# Side-chain changes in a minibinder against a DUF1772 protein

The target was a DUF1772 domain-containing protein from Pseudomonadota.

Target sequence: MVGVLVFAVAALWFGNSGERWFPLLDGANLLFHEFGHPFFGLFSAPLMVYGGTLAQLIFPVATAVSFYRTGAIASFAICVIWGLQNCFNIARYMADARVQLLPLVGGGEHDWTEILSRWGWLQADTRLAAWLTALGWLGIGYCCFWLIRRWRQERRQP

Starting binder sequence: PYKILHRAQREYSGKIRKYLKDNPDLSPEELAKVRDALRDIADALYDDDLSDEEYYRKAEKAVKDLSKETAEGILEIAKEGRRLFLYYKALAQA

Modelled complex:
Amino acid sequence: MVGVLVFAVAALWFGNSGERWFPLLDGANLLFHEFGHPFFGLFSAPLMVYGGTLAQLIFPVATAVSFYRTGAIASFAICVIWGLQNCFNIARYMADARVQLLPLVGGGEHDWTEILSRWGWLQADTRLAAWLTALGWLGIGYCCFWLIRRWRQERRQP
Amino acid sequence: PYKILHRAQREYSGKIRKYLKDNPDLSPEELAKVRDALRDIADALYDDDLSDEEYYRKAEKAVKDLSKETAEGILEIAKEGRRLFLYYKALAQA
Repeated sequence: MVGVLVFAVAALWFGNSGERWFPLLDGANLLFHEFGHPFFGLFSAPLMVYGGTLAQLIFPVATAVSFYRTGAIASFAICVIWGLQNCFNIARYMADARVQLLPLVGGGEHDWTEILSRWGWLQADTRLAAWLTALGWLGIGYCCFWLIRRWRQERRQP
Repeated sequence: PYKILHRAQREYSGKIRKYLKDNPDLSPEELAKVRDALRDIADALYDDDLSDEEYYRKAEKAVKDLSKETAEGILEIAKEGRRLFLYYKALAQA
């Protein structure tokens, strides 16, 4: 339980301070992101631009479901927080849609410039990113509350 | 309508990235101010109702908080961005 809460604090800290980059974890998220482009592009060319973001969310969600089904509650909670930490990773990239200053791994087009242009919401890039950041805070906060409540209930039983 | 400006945006953003690569000594604080200025300029680039004078005034206002050297560099790129966006809009009419 303590290790999960430390991870949650780390996710909130790294995702919301400095460069908004969680060392190692966001490197792994980037690898999943870049893998998602060709994977979803095989099924639909229009989906390719969404594929990076989809893949970086699918891996934590699929892993969380797997741990939940086996009853590994601490591992499940870590994966849920990992999935929610991606809100900060995605928000950082989304907020860059108008300025395009972040380095583009793999070369080519900025995903969120294309996506938000398709939606007609390019000028809202930082506002949408702020909403996503808020959802990350709320999600991680709820997960921590759920864990603490569960832990207190377990300790109260004789 | 955003599709024709996609080429203009790519060229403009490329010039900005080159400028920042050529000026690596900018502090994190100054880079944050540059990002804010670039967002204001991007909004002006996409605004179809602005005259050149109105655009340049908005660009000058956007860089007001930057150092003199940085402001001059960004403004030069903003002027090129205006020309690029107008060029591609004209091509869309042809």

All structures and binding outcomes described here were computed, and none was measured experimentally.

(1) L20F+L38M was predicted to impair binding severely relative to the starting design, the first reference. Binder Leu20 in helix 1 had grazed target Leu101, and Leu38 in helix 2 had rested against target Val99. The mutant could not be placed reliably, so a poor fit of either replacement against these aliphatic residues remained conjecture.

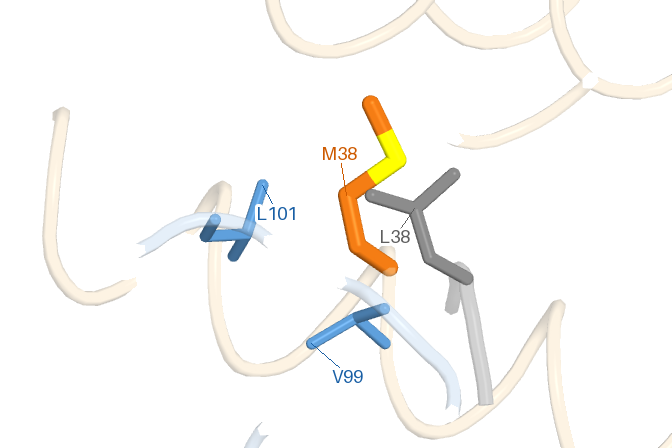
L38M is shown beside target Val99 and Leu101, with the old side chain gray, the new one orange and target residues blue. Throughout, dashed lines are the polar contacts of just the one model drawn; the text counts only contacts that most of the models share.

(2) Y12W+Y46F improved predicted binding and became the reference. In helix 1, Tyr12 had made no steady contact, whereas Trp12 reached target Val99. In helix 2, Tyr46 had only brushed target Leu122, whereas Phe46 lay against Arg98, Leu122 and Gln123. A larger ring at one position and a less polar ring at the other plausibly buried more nonpolar surface, although their contributions were not separated.

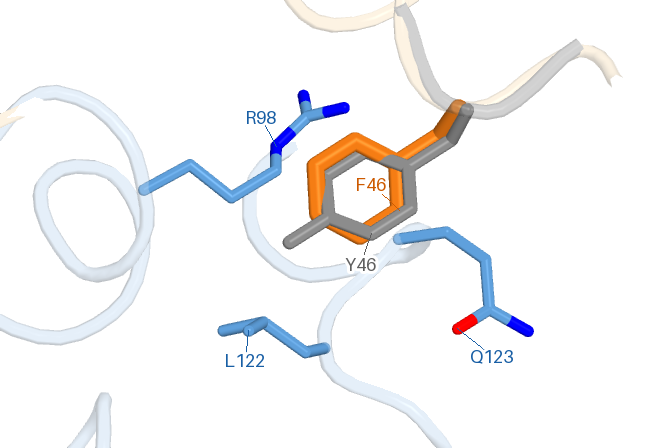
Y46F is shown with target Arg98, Leu122 and Gln123, the old binder overlaid on the new pose.

(3) With Q9R+L20F, predicted binding was sharply reduced, and no dependable complex emerged. Gln9 in helix 1 had hydrogen-bonded to the backbone of target Arg98 and packed against Arg98 and Leu122. Arginine would bring extra length and a like charge there, but Phe20, replacing a leucine that touched target Leu101, could also have been responsible.

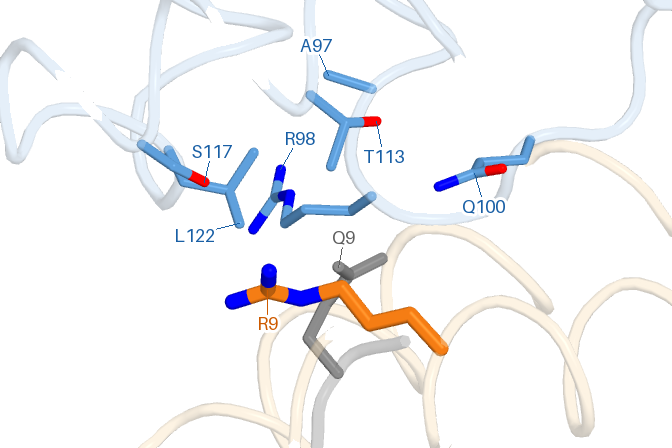
Q9R is shown near target Arg98, Gln100 and Leu122.

(4) F46Y+R82P was predicted to impair binding. The pose shifted, and Tyr46 touched target Leu122 but lost Arg98 and Gln123. A new salt bridge from binder Arg7 to target Glu109 evidently did not compensate. The restored hydroxyl may have fitted poorly, while Pro82, though clear of the target, could have distorted helix 4.

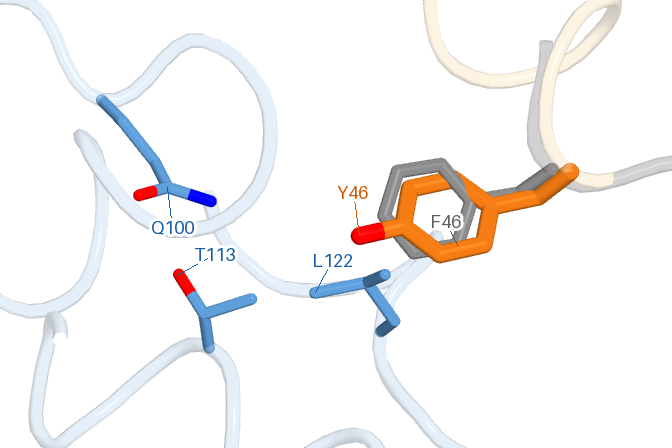
F46Y is shown with target Gln100, Thr113 and Leu122, the old binder overlaid on the new pose.

(5) Predicted binding was greatly reduced by H6Y+W12Y. In helix 1, His6 had hydrogen-bonded to target Ser117; Tyr6 instead packed against Thr113 and Ser117 and bonded to Glu114. Binder positions 12 and 38 both lost contact with target Val99, suggesting that reduced nonpolar coverage outweighed what Tyr6 offered.

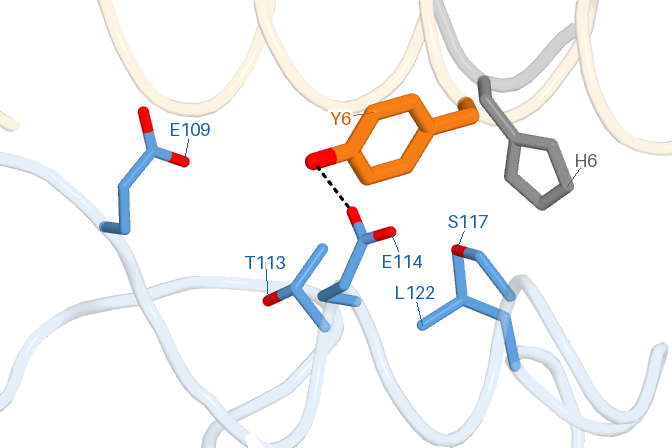
H6Y is shown near target Thr113, Glu114 and Ser117.

(6) H6Y+S13V was predicted to improve binding and was carried forward as the reference. This time Tyr6 settled against target Ser117, Gly120 and Leu122, hydrogen-bonding to Gln123 and to the backbone of Gly120 and Leu122. Val13 in helix 1 kept the serine's contact with target Gln100 while offering more nonpolar surface. The contrast with mutant 5 suggested that the value of Tyr6 depended on Trp12, Val13 or both.

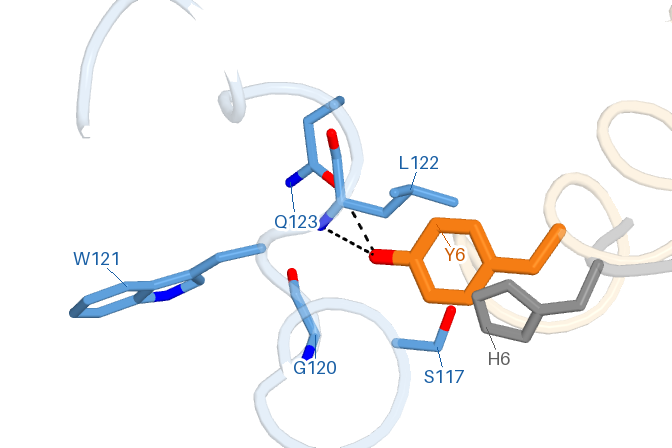
H6Y is shown with target Ser117, Gly120, Leu122 and Gln123.

(7) Q9G+L38T caused a large drop in predicted binding and left the pose uncertain. Glycine removed the amide that had bonded to the backbone of target Arg98, and it also tends to destabilize helices. Threonine is shorter and more polar than Leu38, which had covered target Val99 and Leu101. Either loss could have mattered.

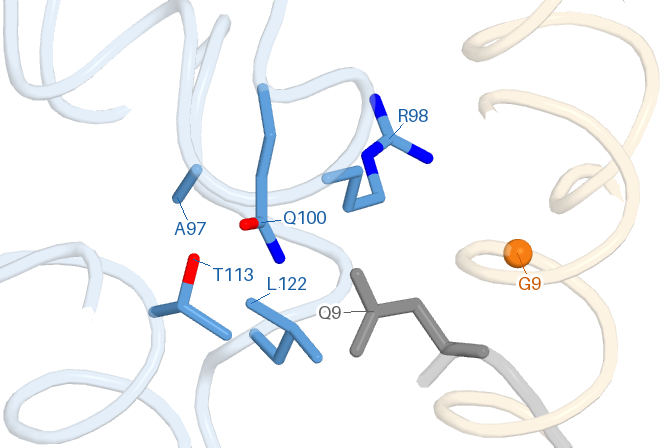
Q9G is shown near target Arg98, Gln100 and Leu122.

(8) For R10Q+I16L, predicted binding was much reduced. Arg10 in helix 1 had formed a salt bridge with target Glu114 and a hydrogen bond with Ser117, whereas the shorter, neutral Gln10 only skimmed Glu109. Leu16, in the same helix, kept the isoleucine's contact with target Val99, but binder Leu38 lost that residue and Leu20 lost Leu101. Both polar and nonpolar losses may have contributed.

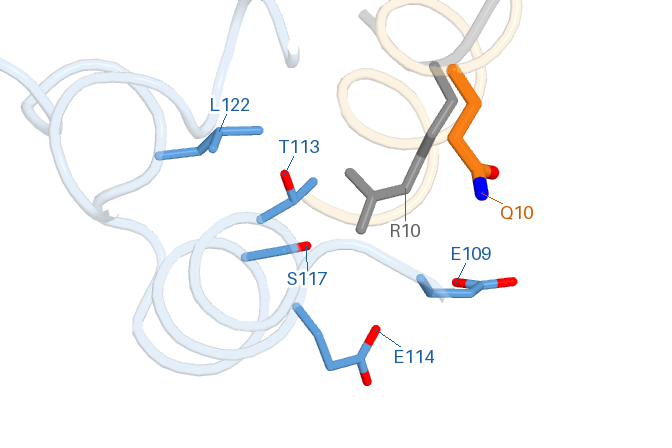
R10Q is shown near target Glu109, Glu114 and Ser117.

(9) A42P+F46Y was predicted to impair binding heavily, and it yielded no trustworthy pose. Ala42 and Phe46, a turn apart in helix 2, had both pressed against target Arg98. Proline lacks the backbone hydrogen that a helix needs and may have bent this surface, although the effect of Tyr46 could not be excluded.

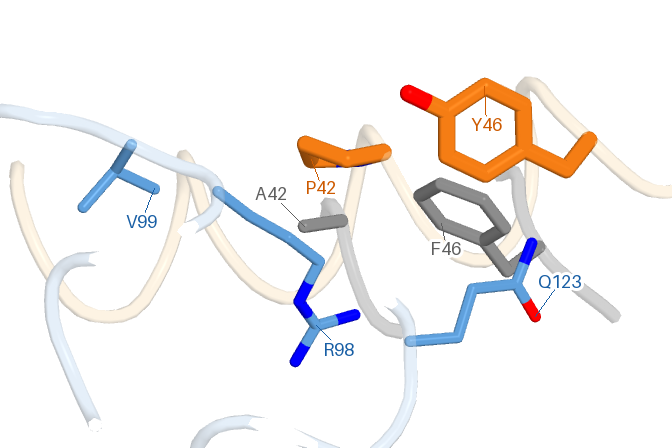
F46Y+A42P is shown with target Arg98, Val99 and Gln123.

(10) Predicted binding fell steeply with R10Y+V13I, for which no reliable placement was found. Tyrosine could not reproduce the charge that Arg10 had presented to target Glu114, and isoleucine added bulk where Val13 already met target Gln100. Which change mattered more was unresolved.

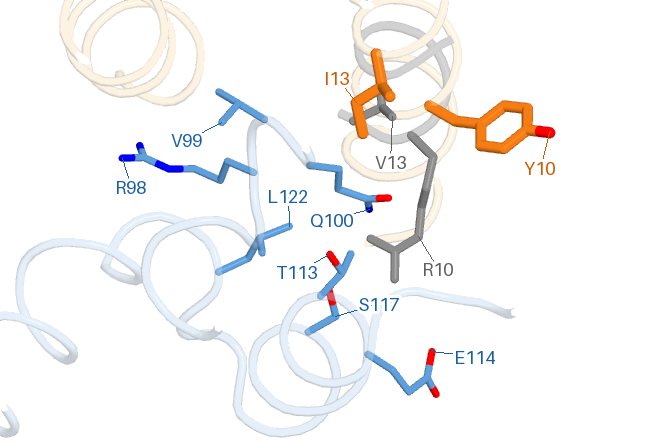
V13I+R10Y is shown near target Gln100, Glu114 and Ser117.

(11) V13S+R17M was predicted to weaken binding greatly. Ser13 still touched target Gln100, but Met17, a turn further along helix 1, made only marginal contact where Arg17 had donated a hydrogen bond. Binder Arg10 also switched from target Glu114 to Glu109. Together, the smaller serine and nonpolar methionine probably loosened the hold on Gln100.

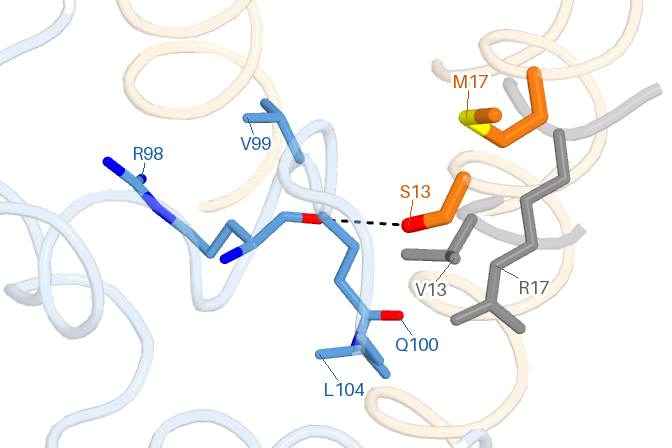
V13S+R17M is shown with target Val99 and Gln100.

(12) With R10N+R39K, predicted binding was strongly reduced. Asn10 made no steady contact, giving up target Glu114 and Ser117. In helix 2, Lys39 kept the positive charge but lay against target Val99 instead of Ala95 and Thr126. This was another unfavorable mutant lacking Arg10, but that change had never been made alone.

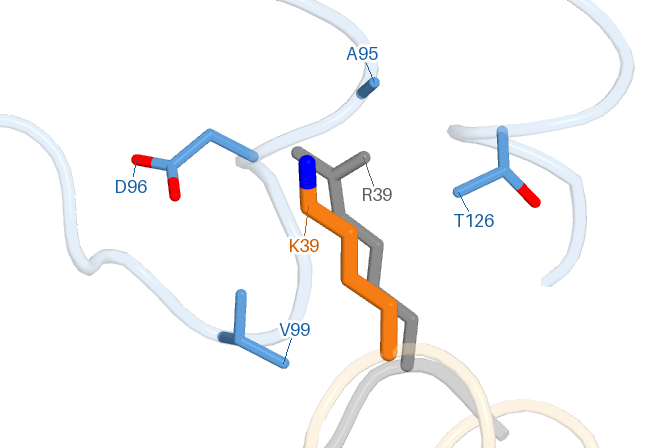
R39K is shown with target Ala95, Val99 and Thr126.

(13) Q9W+R39Q led to a large reduction in predicted binding, with no credible complex. A bulky indole may not have fitted where Gln9 had lain against target Arg98 and Leu122 and bonded to the backbone. Gln39 simultaneously shortened the side chain that had touched target Ala95 and Thr126.

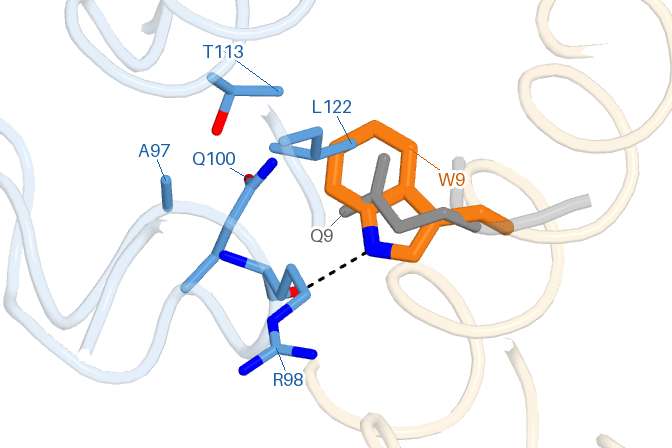
Q9W is shown near target Arg98, Gln100 and Leu122.

(14) Predicted binding was improved by Y2H+Q9N, which became the reference. Asn9 kept the hydrogen bond to the backbone of target Arg98 and the packing against Arg98 and Leu122, so a shorter amide apparently sufficed. His2, in the N-terminal loop, gave up the tyrosine's contact with target Gln123, and binder Arg10 lost its salt bridge to Glu114. The contacts did not explain the gain, but they suggested that this salt bridge was dispensable.

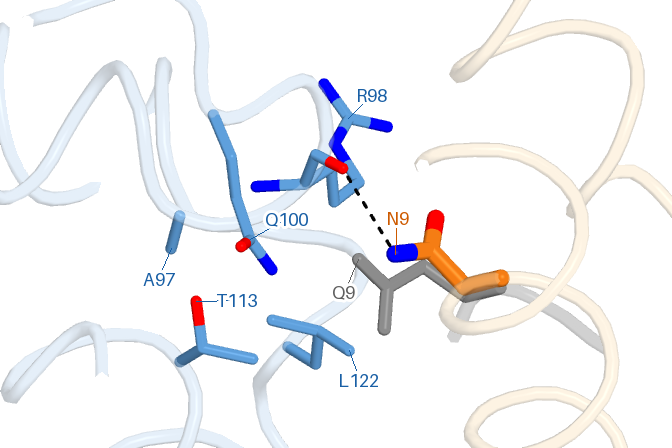
Q9N is shown with target Arg98, Gln100 and Leu122.

(15) R39Q+K89Y left predicted binding essentially unchanged, and the reference was retained. Arg39 had packed against target Ala95, Val99 and Thr126; Gln39 kept the last two and hydrogen-bonded to the backbone of Ala95. Position 89 in helix 4 had no steady contact before or after. A charge at 39 thus seemed unnecessary, making Trp9 the likelier liability in mutant 13.

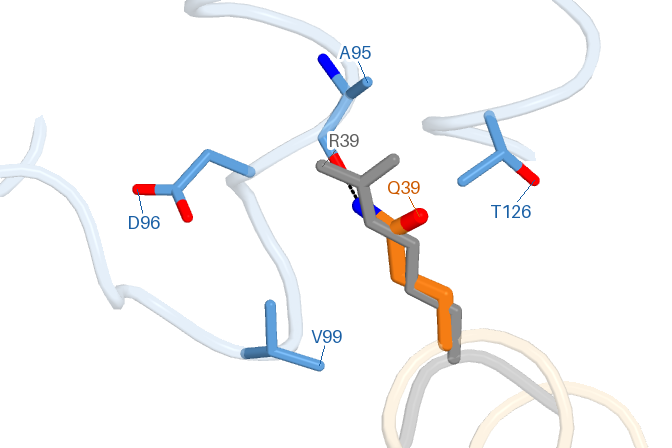
R39Q is shown with target Ala95, Val99 and Thr126.

(16) N9S+A42I was predicted to impair binding severely, and its pose could not be established. Serine may have been too short to reach the backbone of target Arg98 as Asn9 had, while branched isoleucine may have crowded the space where Ala42 met that same residue.

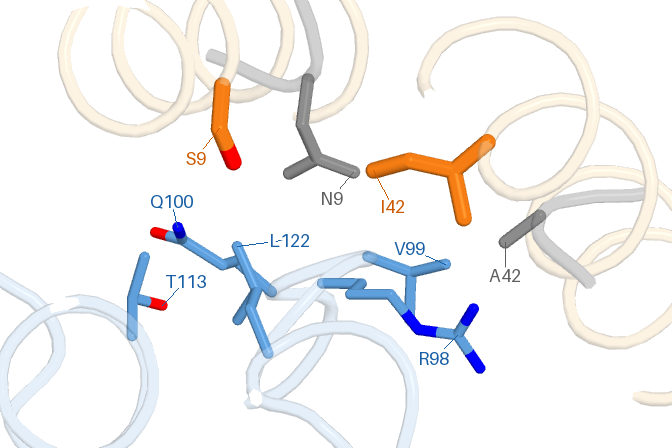
N9S+A42I is shown near target Arg98, Val99 and Leu122.

(17) Predicted binding was far weaker for V13Y+R35V, which gave no convincing pose. Tyrosine placed a large ring where compact Val13 had met target Gln100. In helix 2, valine removed the long side chain with which Arg35 had reached target Leu101. Crowding and lost packing were both possible causes.

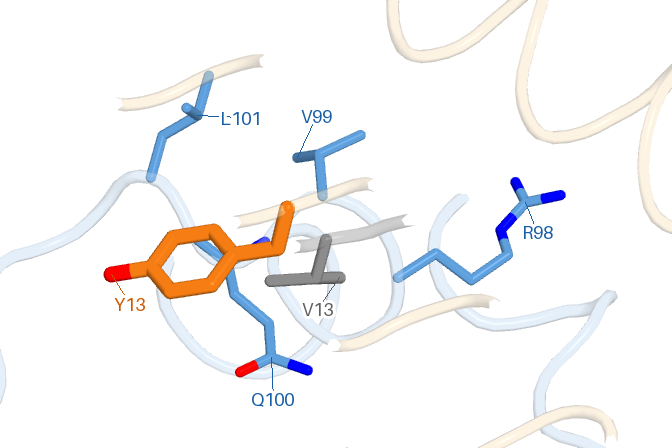
V13Y is shown near target Val99, Gln100 and Leu101.

The best design was mutant 14, which carried Y2H+H6Y+Q9N+Y12W+S13V+Y46F. Its interface was modelled with confidence, and its predicted binding was far better than that of the starting design.

Final binder sequence: PHKILYRANREWVGKIRKYLKDNPDLSPEELAKVRDALRDIADALFDDDLSDEEYYRKAEKAVKDLSKETAEGILEIAKEGRRLFLYYKALAQA

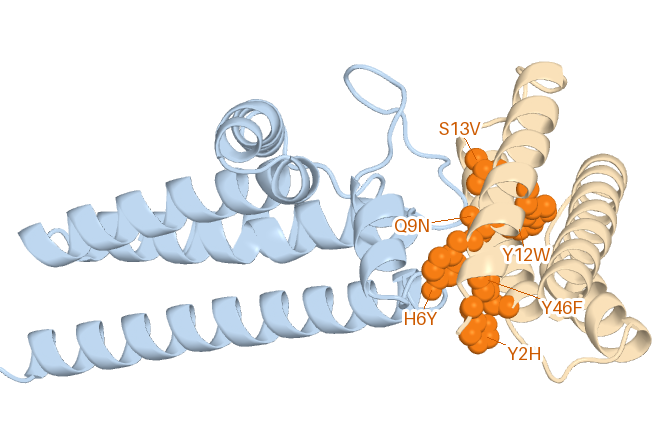
The final complex is shown with the target pale blue, the binder pale orange and side chains differing from the start as orange spheres.

The predictions favored a binder whose first two helices covered the target loops at Arg98 to Leu101 and Gly120 to Gln123. On helix 1, they favored Tyr6, bonding to the backbone of the second loop, and an amide at 9, bonding to the backbone of Arg98. Compact Val13 and the hydrogen-bond donor Arg17 suited target Gln100, and aliphatic Ile16 suited Val99. Trp12 and Arg10 also appeared worth keeping, although neither was among the main final contacts.

On helix 2, the favored arrangement surrounded target Arg98 with small Ala42, acidic Asp43 as a salt-bridge partner, and aromatic Phe46 without a hydroxyl. Nonpolar Leu38 covered target Val99 and Leu101, long Arg35 reached Leu101, and either arginine or glutamine served at 39.

Because changes came in pairs, individual penalties remained inferences. With that caveat, the predictions argued against non-amide residues at 9, side chains larger than valine at 13 or alanine at 42, phenylalanine at 20, proline within helices, and replacement of Arg10, Arg17 or Leu38.